Scientist: The starting design is an antibody Fv against phosphoenolpyruvate--glycerone phosphotransferase, possibly just one domain of it.

The target sequence: MMEILIVSHSEAIAKGVKALLEQMAQDVVVKVTGGIDGEIGTSIDDIMQMFDSVEGEALCFYDIGSSKMNIEMALEMNDYSNIHIAHYPIVEGAFLASVESKIGKDYKGILESLSNNFEEK

The starting VH and VL: VH: EVQLVQSGAEVKKPGESLKISCKGSGYSLSNALIGWVRQMPGEGLEWLGIILPSGSKAKYSPSFQGQVTISVDKSINTAYLHWSSLKASDTAMYFCARVEEDNEDLDYVTYNFDPWGQGTLVTVSS VL: EIQMTQSPSTLSASVGDRVTITCRASQSGESFPAWYQQKPGKAPKLLIYKTDTLHSGVPSRFSASGSGTEFTLTISGLQPDDFATYYCQQHELALWAFGQGTKVEIK

Structure prediction before any mutation:
Amino acid sequence: MMEILIVSHSEAIAKGVKALLEQMAQDVVVKVTGGIDGEIGTSIDDIMQMFDSVEGEALCFYDIGSSKMNIEMALEMNDYSNIHIAHYPIVEGAFLASVESKIGKDYKGILESLSNNFEEK
Amino acid sequence: EVQLVQSGAEVKKPGESLKISCKGSGYSLSNALIGWVRQMPGEGLEWLGIILPSGSKAKYSPSFQGQVTISVDKSINTAYLHWSSLKASDTAMYFCARVEEDNEDLDYVTYNFDPWGQGTLVTVSS
Amino acid sequence: EIQMTQSPSTLSASVGDRVTITCRASQSGESFPAWYQQKPGKAPKLLIYKTDTLHSGVPSRFSASGSGTEFTLTISGLQPDDFATYYCQQHELALWAFGQGTKVEIK
Repeated sequence: MMEILIVSHSEAIAKGVKALLEQMAQDVVVKVTGGIDGEIGTSIDDIMQMFDSVEGEALCFYDIGSSKMNIEMALEMNDYSNIHIAHYPIVEGAFLASVESKIGKDYKGILESLSNNFEEK
Repeated sequence: EVQLVQSGAEVKKPGESLKISCKGSGYSLSNALIGWVRQMPGEGLEWLGIILPSGSKAKYSPSFQGQVTISVDKSINTAYLHWSSLKASDTAMYFCARVEEDNEDLDYVTYNFDPWGQGTLVTVSS
Repeated sequence: EIQMTQSPSTLSASVGDRVTITCRASQSGESFPAWYQQKPGKAPKLLIYKTDTLHSGVPSRFSASGSGTEFTLTISGLQPDDFATYYCQQHELALWAFGQGTKVEIK
């Protein structure tokens, strides 16, 4: 089953998205990271710790540009061939991805569905 | 408040190994990107590589790949630069520095060297 | 990999002068250059990051600008304390590069 990862500058946003997805797609693993010591920001270290915890394949959503840059840096520092960046809306896109993960789609099928329903960021 | 304290100056002979330490205080290295920079006498700054301790993963400058090893001992909050076989041309000042992630802008992140260790002078001569 | 070329290599100026140091990147990217000051026998110090943002405690006579492949550091009203070597630096993901340095000599 595809895991869903959320990276946000805001811990509250990250946790909020997780709570929403867990209510709507209960069997899907959702992991999140966001904020630095209660302040706005992202951490490469926190992102890599989250990536290290993934046991299979995952789709990673992000809120805005600097979160994307830290994800890209994390992917550069280590080989995470099982982590796929989703350039789609963090709430609506992650929800679609979680529903499709629950029915057993792989990352290619989910990315195709995202591209059919949303504009790429 | 954040300080990086390096090991003292060394005098080496060609073919000998080198291990320079960089100890963090006021900050845990387990969550920091740590970089290493070389400066040969009278010359500019050369980036050698960086390490993210939590992932135990180092990236090296292509010019130095295979010549140097960067490591961290998290239990004593210390990063290391290791050189397996020194040449006279490796005579230089060696600096460690924290790579600070600047997240203030929501559109991008920058990765800058701040603070720097005091430097370790290594002299390689017969 | 990105290469940074600084000019001039050496610059002589008088106290009060306006001086400009140029740094050119071999390719355009999404990284944002930094500038460092190094005095003899000392570690470098961060002066400017994110292209034009002054680091804490840096005097307002320092400024920087640029975009694409060309960036500048300007010292308006050069002071005796500004005798140093200046380095630009940029990164492309996990690869960093420094310029060759510009030595500023006070007449």

How does the antibody sit?

Colleague: All structures and outcomes here are computed, not measured. Numbering is sequential along each chain, and residues without VH or VL belong to the target.

In CDR-H2, VH Ile50, Leu52, Lys57 and Lys59 gather around the target's helical Met77. VH Ser54 hydrogen-bonds to Asp45, and VH Lys59 forms a salt bridge with Glu76. CDR-H3 reaches the loop residues His9, Thr42 and Ile64, pairs its backbone with Ser66, and hydrogen-bonds to Asn70 through VH Glu101 and Tyr111. In CDR-L3, VL Leu93 and Ala94 rest against Glu76.

Scientist: Take that as the reference. What happens in the first round, with VH Lys59Ile, Leu106Tyr and Tyr111Asn?

Colleague: The variant ranks far worse. Isoleucine cannot keep the salt bridge to Glu76, and asparagine lacks the ring that lay against Ile44 and Met73. Tyrosine also adds bulk where VH Leu106 met His9 and Ile64. No reliable pose emerges, so these are only possible causes.

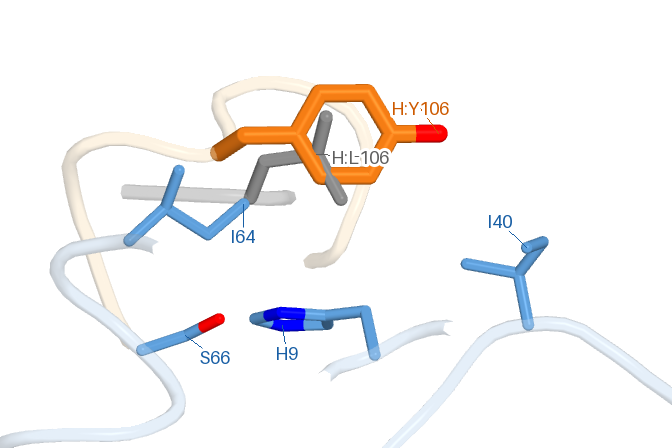
VH Leu106Tyr near target His9, Ile40, Ile64 and Ser66, with the old side chain gray, the new one orange and target residues blue. These views use one predicted model apiece and draw its polar contacts as dashes; a bond that most other predictions lack is treated as absent in the text.

Scientist: How about VH Ser54Arg, Asn103Lys and Tyr111Ser?

Colleague: They are predicted to diminish binding, and the new contacts are uncertain. Long, positive side chains replace the short ones that hydrogen-bonded to Asp45 and Thr42. Serine at VH 111 is probably too small to span Ile44, Asn70 and Met73.

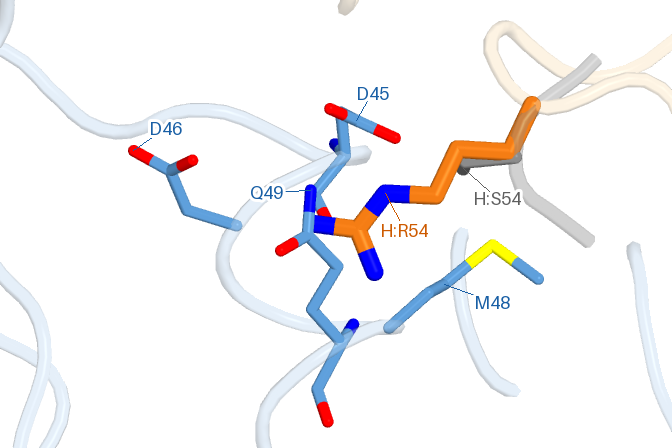
VH Ser54Arg laid onto the earlier design's pose, with target Asp45, Asp46, Met48 and Gln49.

Scientist: Next are VH Asp105Val, Leu106Phe and Tyr108Trp.

Colleague: The modelled interaction gets weaker. VH 105, which only grazed Ser66, now meets His9 and Ile64. Phenylalanine at VH 106 keeps Ile64 but loses His9 and the hydrogen bonds to Ser66, while tryptophan still touches Met69. The added hydrophobic contact may not repay the lost bonds.

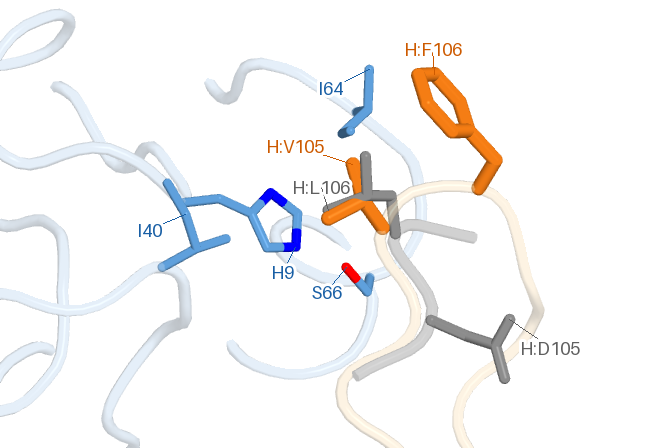
VH Leu106Phe and Asp105Val with target His9, Ile40, Ile64 and Ser66.

Scientist: And VH Leu52Asp and Asn103Val with VL Leu93Phe?

Colleague: That set is inferior by the score and cannot be placed with confidence. Aspartate puts a charge where leucine touched Met48 and Met77, plausibly a poor match for methionines. Valine cannot make the side-chain hydrogen bonds asparagine offered around Thr42, and the phenylalanine's effect near Glu76 is unknown.

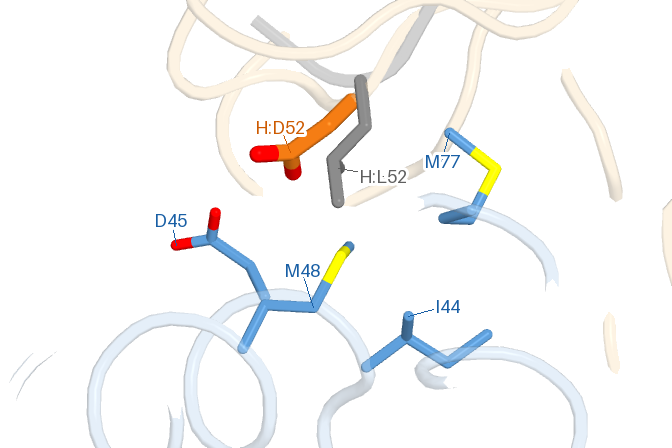
VH Leu52Asp with target Ile44, Asp45, Met48 and Met77.

Scientist: What do VH Leu33Glu, Ser54Ala and Asn103Trp do?

Colleague: This design is predicted to bind much more weakly. Its pose is unresolved, but glutamate brings charge to a position that brushed the nonpolar Ile44 and Met77. Alanine removes the hydroxyl that bonded to Asp45, and tryptophan may crowd Gly41 and Thr42.

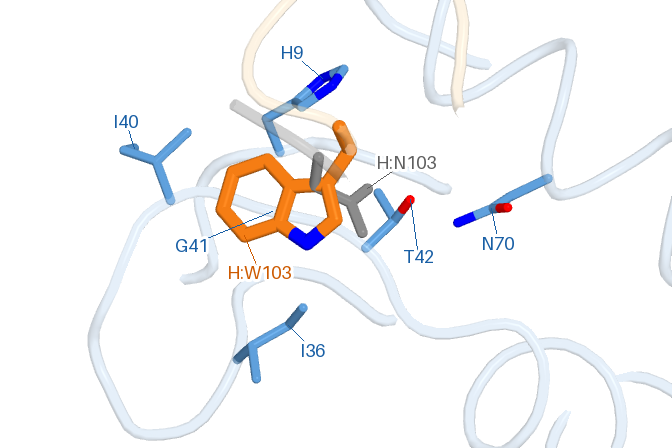
VH Asn103Trp laid onto the earlier design's pose, with target His9, Ile36, Ile40, Gly41, Thr42 and Asn70.

Scientist: Suppose we take VH Asp105Ile and Tyr108Met, plus VL Ala94Asp.

Colleague: The modelled interaction becomes far weaker, with no dependable geometry to inspect. VH Asp105 hardly touched Ser66, and VH Tyr108 leaned on Met69. VL Ala94 sat against Glu76, so repulsion between acids is one possible explanation.

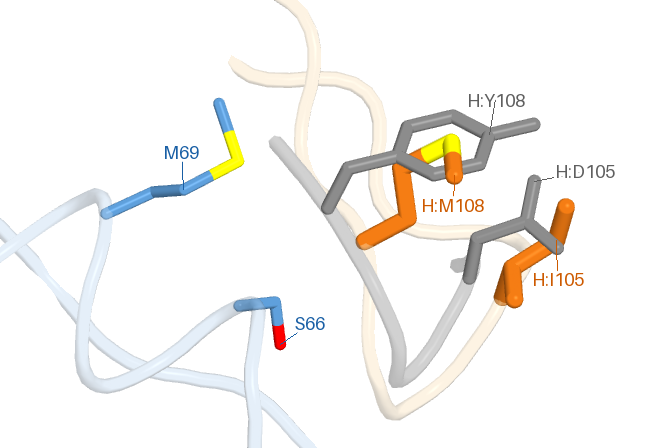
VH Asp105Ile and Tyr108Met laid onto the earlier design's pose, with target Ser66 and Met69.

Scientist: Where do VH Ser54Gly, Lys59Glu and Asp105Ala land?

Colleague: They rank far worse than the reference. Glutamate reverses the charge that paired with Glu76, glycine removes the hydroxyl facing Asp45, and alanine trims a side chain with little contact. The charge reversal is a natural suspect, though the pose is too uncertain to confirm it.

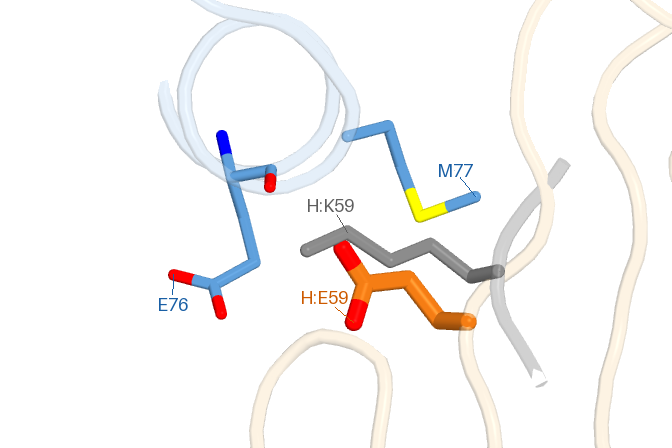
VH Lys59Glu with target Glu76 and Met77.

Scientist: This round has VH Ser54Thr and Tyr108Arg, and VL Leu93His.

Colleague: Predicted binding is weaker. Threonine keeps a hydroxyl yet loses the hydrogen bond to Asp45, and arginine only skims Met69, where tyrosine made firm contact. Histidine adds Glu72 to the Glu76 contact, and VL Ala94 gains Met77, apparently without making up the difference.

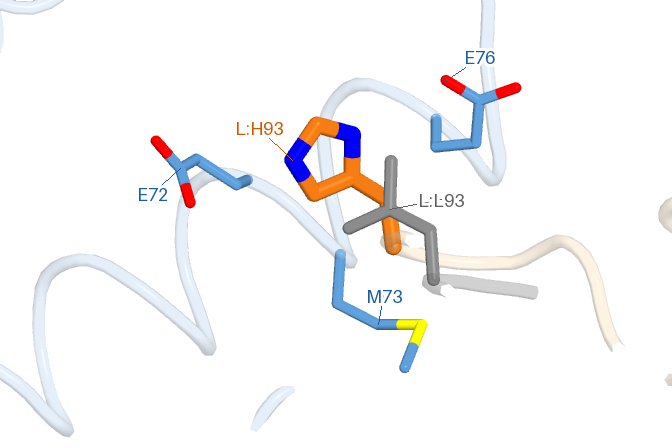
VL Leu93His with target Glu72, Met73 and Glu76.

Scientist: What about VH Asn103Tyr and Asp105Leu alongside VL Leu93Phe?

Colleague: The ranking is about the same, so the reference stays. Tyrosine keeps the bond to Thr42's backbone, bonds to Asn70 and touches His9 and Ser66, but gives up Gly41 and Thr42's side chain. Phenylalanine adds Glu72, the new leucine finds no lasting partner, and VH Tyr111 leaves Ile44. Gains and losses may cancel.

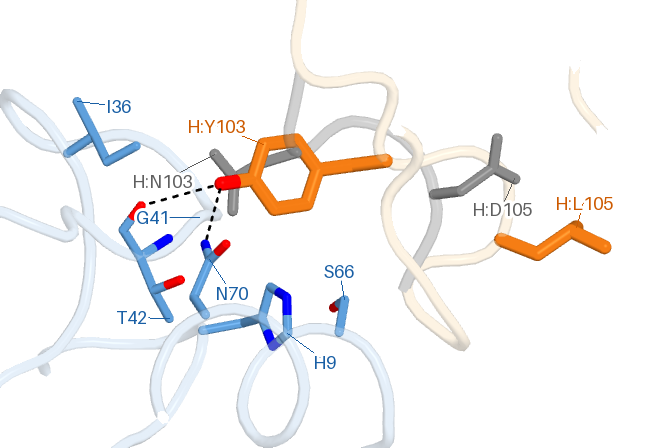
VH Asn103Tyr and Asp105Leu with target His9, Ile36, Gly41, Thr42, Ser66 and Asn70.

Scientist: Now VH Leu52Phe, Tyr108Asp and Tyr111Glu?

Colleague: By the score, that is far inferior, and no trustworthy pose results. Acids replace the rings that covered Met69, Ile44 and Met73, probably a poor fit for such a hydrophobic surface. Phenylalanine also adds bulk beside Met48 and Met77.

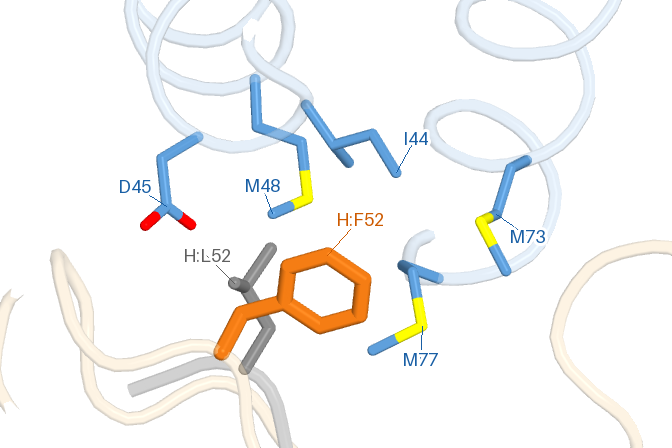
VH Leu52Phe with target Ile44, Asp45, Met48, Met73 and Met77.

Scientist: How do VH Lys57Glu and Tyr108Ala fare with VL Leu93Ser?

Colleague: They rank worse. VH Lys57 lay along Met77 and Asn78, and glutamate may be unwelcome so close to the acidic Glu76. The other mutations shrink side chains that touched Met69 and Glu76. The variant's placement is unclear, so none can be singled out.

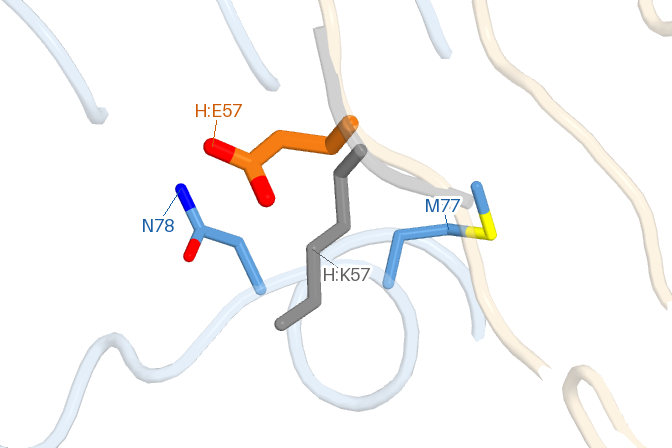
VH Lys57Glu with target Met77 and Asn78.

Scientist: Then come VH Asn103Gly, Asp107Tyr and Val109Pro.

Colleague: This variant is predicted to bind more tightly and becomes the reference. Proline extends VH 109's contact from Ser66 to Gly65 and Met69. Tyrosine trades a backbone bond with Ser66 for contact with Ile64, and VH Glu101 gains a bond to Ser66.

Glycine gives up Gly41 and Thr42. VH Leu106 also loses its bond to Ser66's side chain, VH Tyr108 leaves Met69, and VH Tyr111 leaves Ile44. Flexible glycine and rigid proline may reshape the loop to fit around Ile64 and Met69, but their shares cannot be separated.

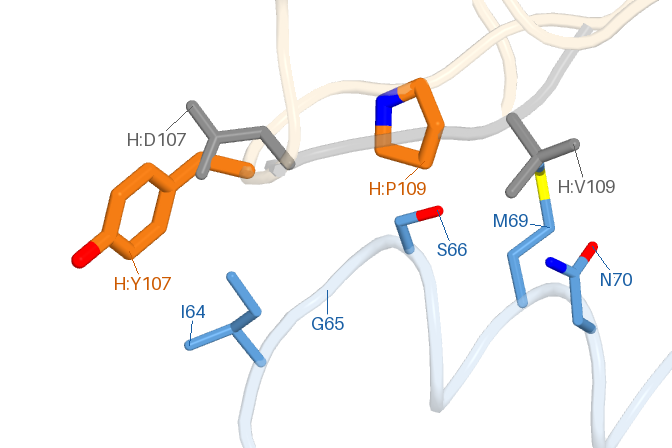
VH Val109Pro and Asp107Tyr with target Ile64, Gly65, Ser66, Met69 and Asn70.

Scientist: From there, what of VH Leu106Gln with VL Leu93Ile and Trp96Phe?

Colleague: The modelled interaction weakens. Polar glutamine keeps Ile64 but loses His9, and its backbone bond shifts from Ser66 to Gly65. Isoleucine preserves the Glu72 and Glu76 contacts, whereas the smaller ring at VL 96 no longer holds Met73. VL Ala94 picks up Met73, but VL Glu30's salt bridge to Lys68 goes, suggesting a wider disturbance.

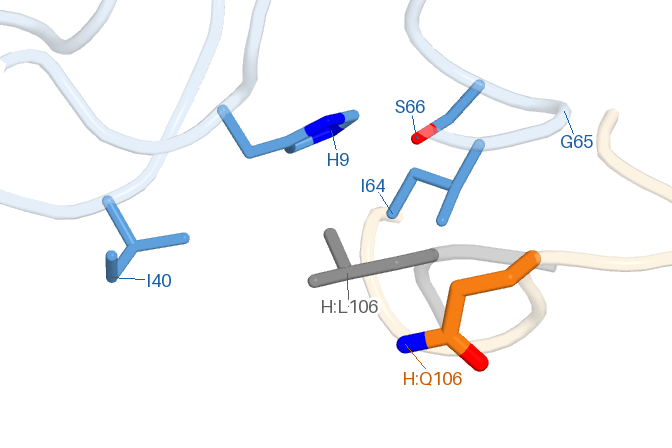
VH Leu106Gln with target His9, Ile40, Ile64, Gly65 and Ser66.

Scientist: And VH Leu33Phe and Gly55Met, together with VL Leu93Gly?

Colleague: They are predicted to boost binding, and they carry forward into a new reference. Where leucine just brushed Ile44, phenylalanine lies against Met73 and Met77. Methionine reaches Met48 and Gln49 from a position that had no steady contact. Both suit a methionine-rich surface, which may explain the gain.

VH Asn31 also gains hydrogen bonds to Ser43 and Ile44's backbone. Meanwhile VH Leu52 leaves Asp45, Met48 and Met77, and VL 93 goes from resting on Glu72 and Glu76 to faintly touching Met73 and Glu76.

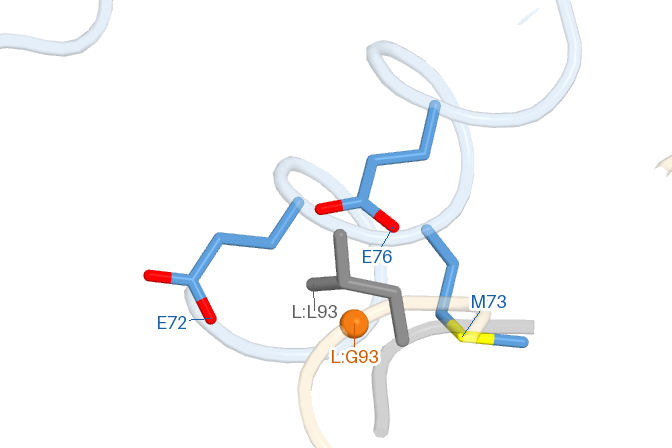
VL Leu93Gly with target Glu72, Met73 and Glu76.

Scientist: What follows from VH Glu101Tyr, Glu104His and Asp105Ala?

Colleague: The result is inferior by the score. Tyrosine abandons glutamate's bonds to Ser66 and Asn70 and its Met69 contact, turning to Ile44, which VH Asn31 loses. The other positions had no steady partners. Now histidine meets Ile36 and Ile40's backbone, and alanine's backbone bonds to His9 and Ser66. These new contacts seem not to replace the old ones.

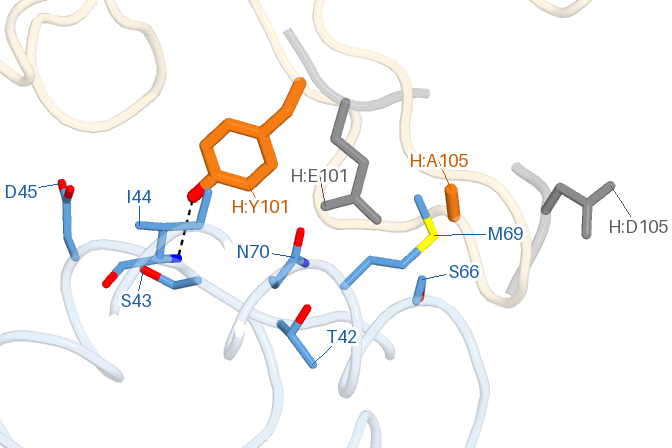
VH Glu101Tyr and Asp105Ala with target Thr42, Ser43, Ile44, Asp45, Ser66, Met69 and Asn70.

Scientist: What if VH Glu101Tyr and Glu104His come with VL Ala94Leu instead?

Colleague: That also ranks worse. Leucine keeps the backbone bond to Glu76 and adds contact with Met73, Glu76 and Met77. Tyrosine and histidine sit as before, and VH Asn31 loses its bonds to the backbone of Ile44 and Asp45. The shared pair of mutations is the likely cause, perhaps because tyrosine displaces VH Asn31.

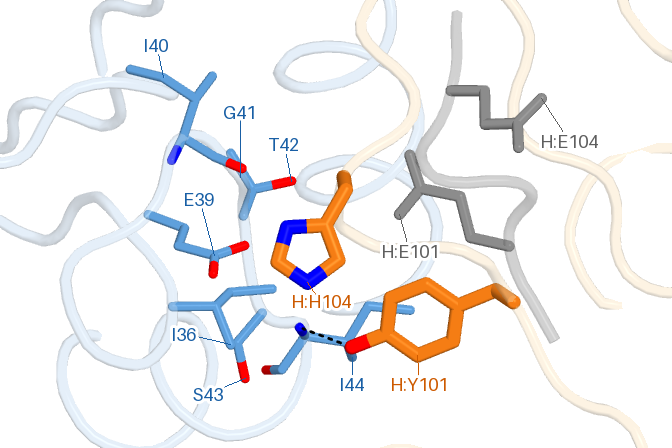
VH Glu101Tyr and Glu104His with target Ile36, Glu39, Ile40, Gly41, Thr42, Ser43 and Ile44.

Scientist: And VH Pro109Leu and Tyr111Asn with VL Ala94Leu?

Colleague: Binding is predicted to be much weaker. Asparagine loses Met69 and the bond to Asn70, and scarcely reaches Met73. Leucine at VH 109 swaps Gly65 for Met73 and removes proline's rigidity, while VH Asn31 lets go of Ser43. VL Leu94 makes the same added contacts as before. Losing the tyrosine probably matters, since every variant replacing it ranks worse, though always with other mutations present.

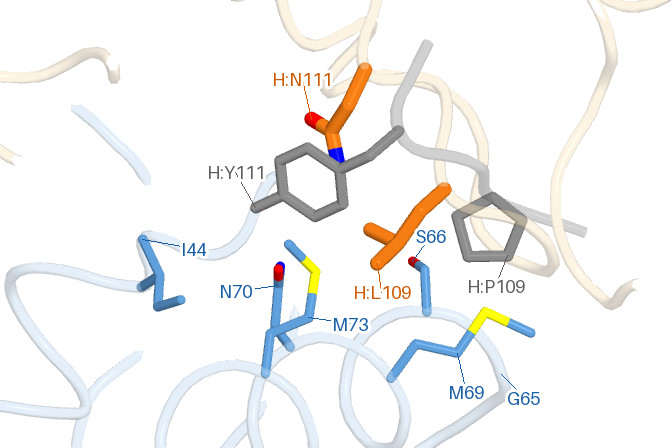
VH Pro109Leu and Tyr111Asn with target Ile44, Gly65, Ser66, Met69, Asn70 and Met73.

Scientist: Which design is best overall?

Colleague: It combines VH Leu33Phe, Gly55Met, Asn103Gly, Asp107Tyr and Val109Pro with VL Leu93Gly. It ranks far better than the start, and its predicted interface is moderately confident.

The final sequences: VH: EVQLVQSGAEVKKPGESLKISCKGSGYSLSNAFIGWVRQMPGEGLEWLGIILPSMSKAKYSPSFQGQVTISVDKSINTAYLHWSSLKASDTAMYFCARVEEDGEDLYYPTYNFDPWGQGTLVTVSS VL: EIQMTQSPSTLSASVGDRVTITCRASQSGESFPAWYQQKPGKAPKLLIYKTDTLHSGVPSRFSASGSGTEFTLTISGLQPDDFATYYCQQHEGALWAFGQGTKVEIK

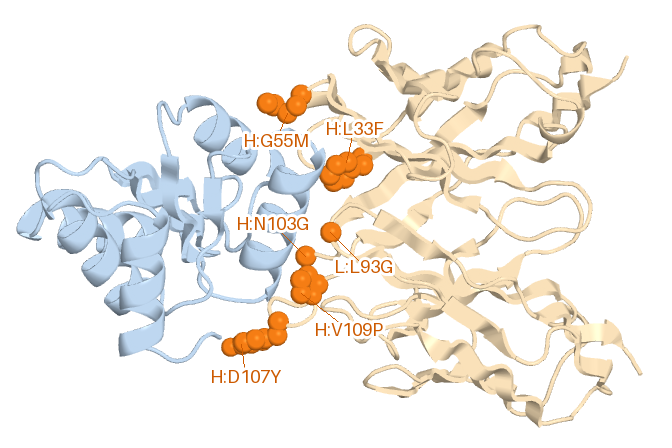
The whole final complex, with the target pale blue, the binder pale orange and side chains that differ from the start as orange spheres.

Scientist: So what does this target want from a binder?

Colleague: The predictions favor hydrophobic cover for its helical methionines. VH Phe33 and VL Trp96 meet Met73, VH Phe33 and Ile50 meet Met77, VH Met55 meets Met48, and VH Pro109 meets Met69. VH Tyr111 is especially well suited, with a ring for Met69 and Met73 and a hydroxyl for Asn70. Around Ile64, they favor leucine at VH 106 and tyrosine at VH 107, with glycine tolerated at VH 103 and VL 93.

They also favor well-placed polar partners: VH Asn31 for Ser43 through Asp45, VH Ser54 for Asp45, VH Glu101 for Ser66 and Asn70, and VL Glu30 for Lys68, with lysines kept at VH 57 and 59.

The changes to avoid appear to be acids facing the methionines or Glu76, loss of the ring at VH 111, and new contacts that displace established hydrogen bonds. Because the mutations come in groups, each single-position preference remains an inference.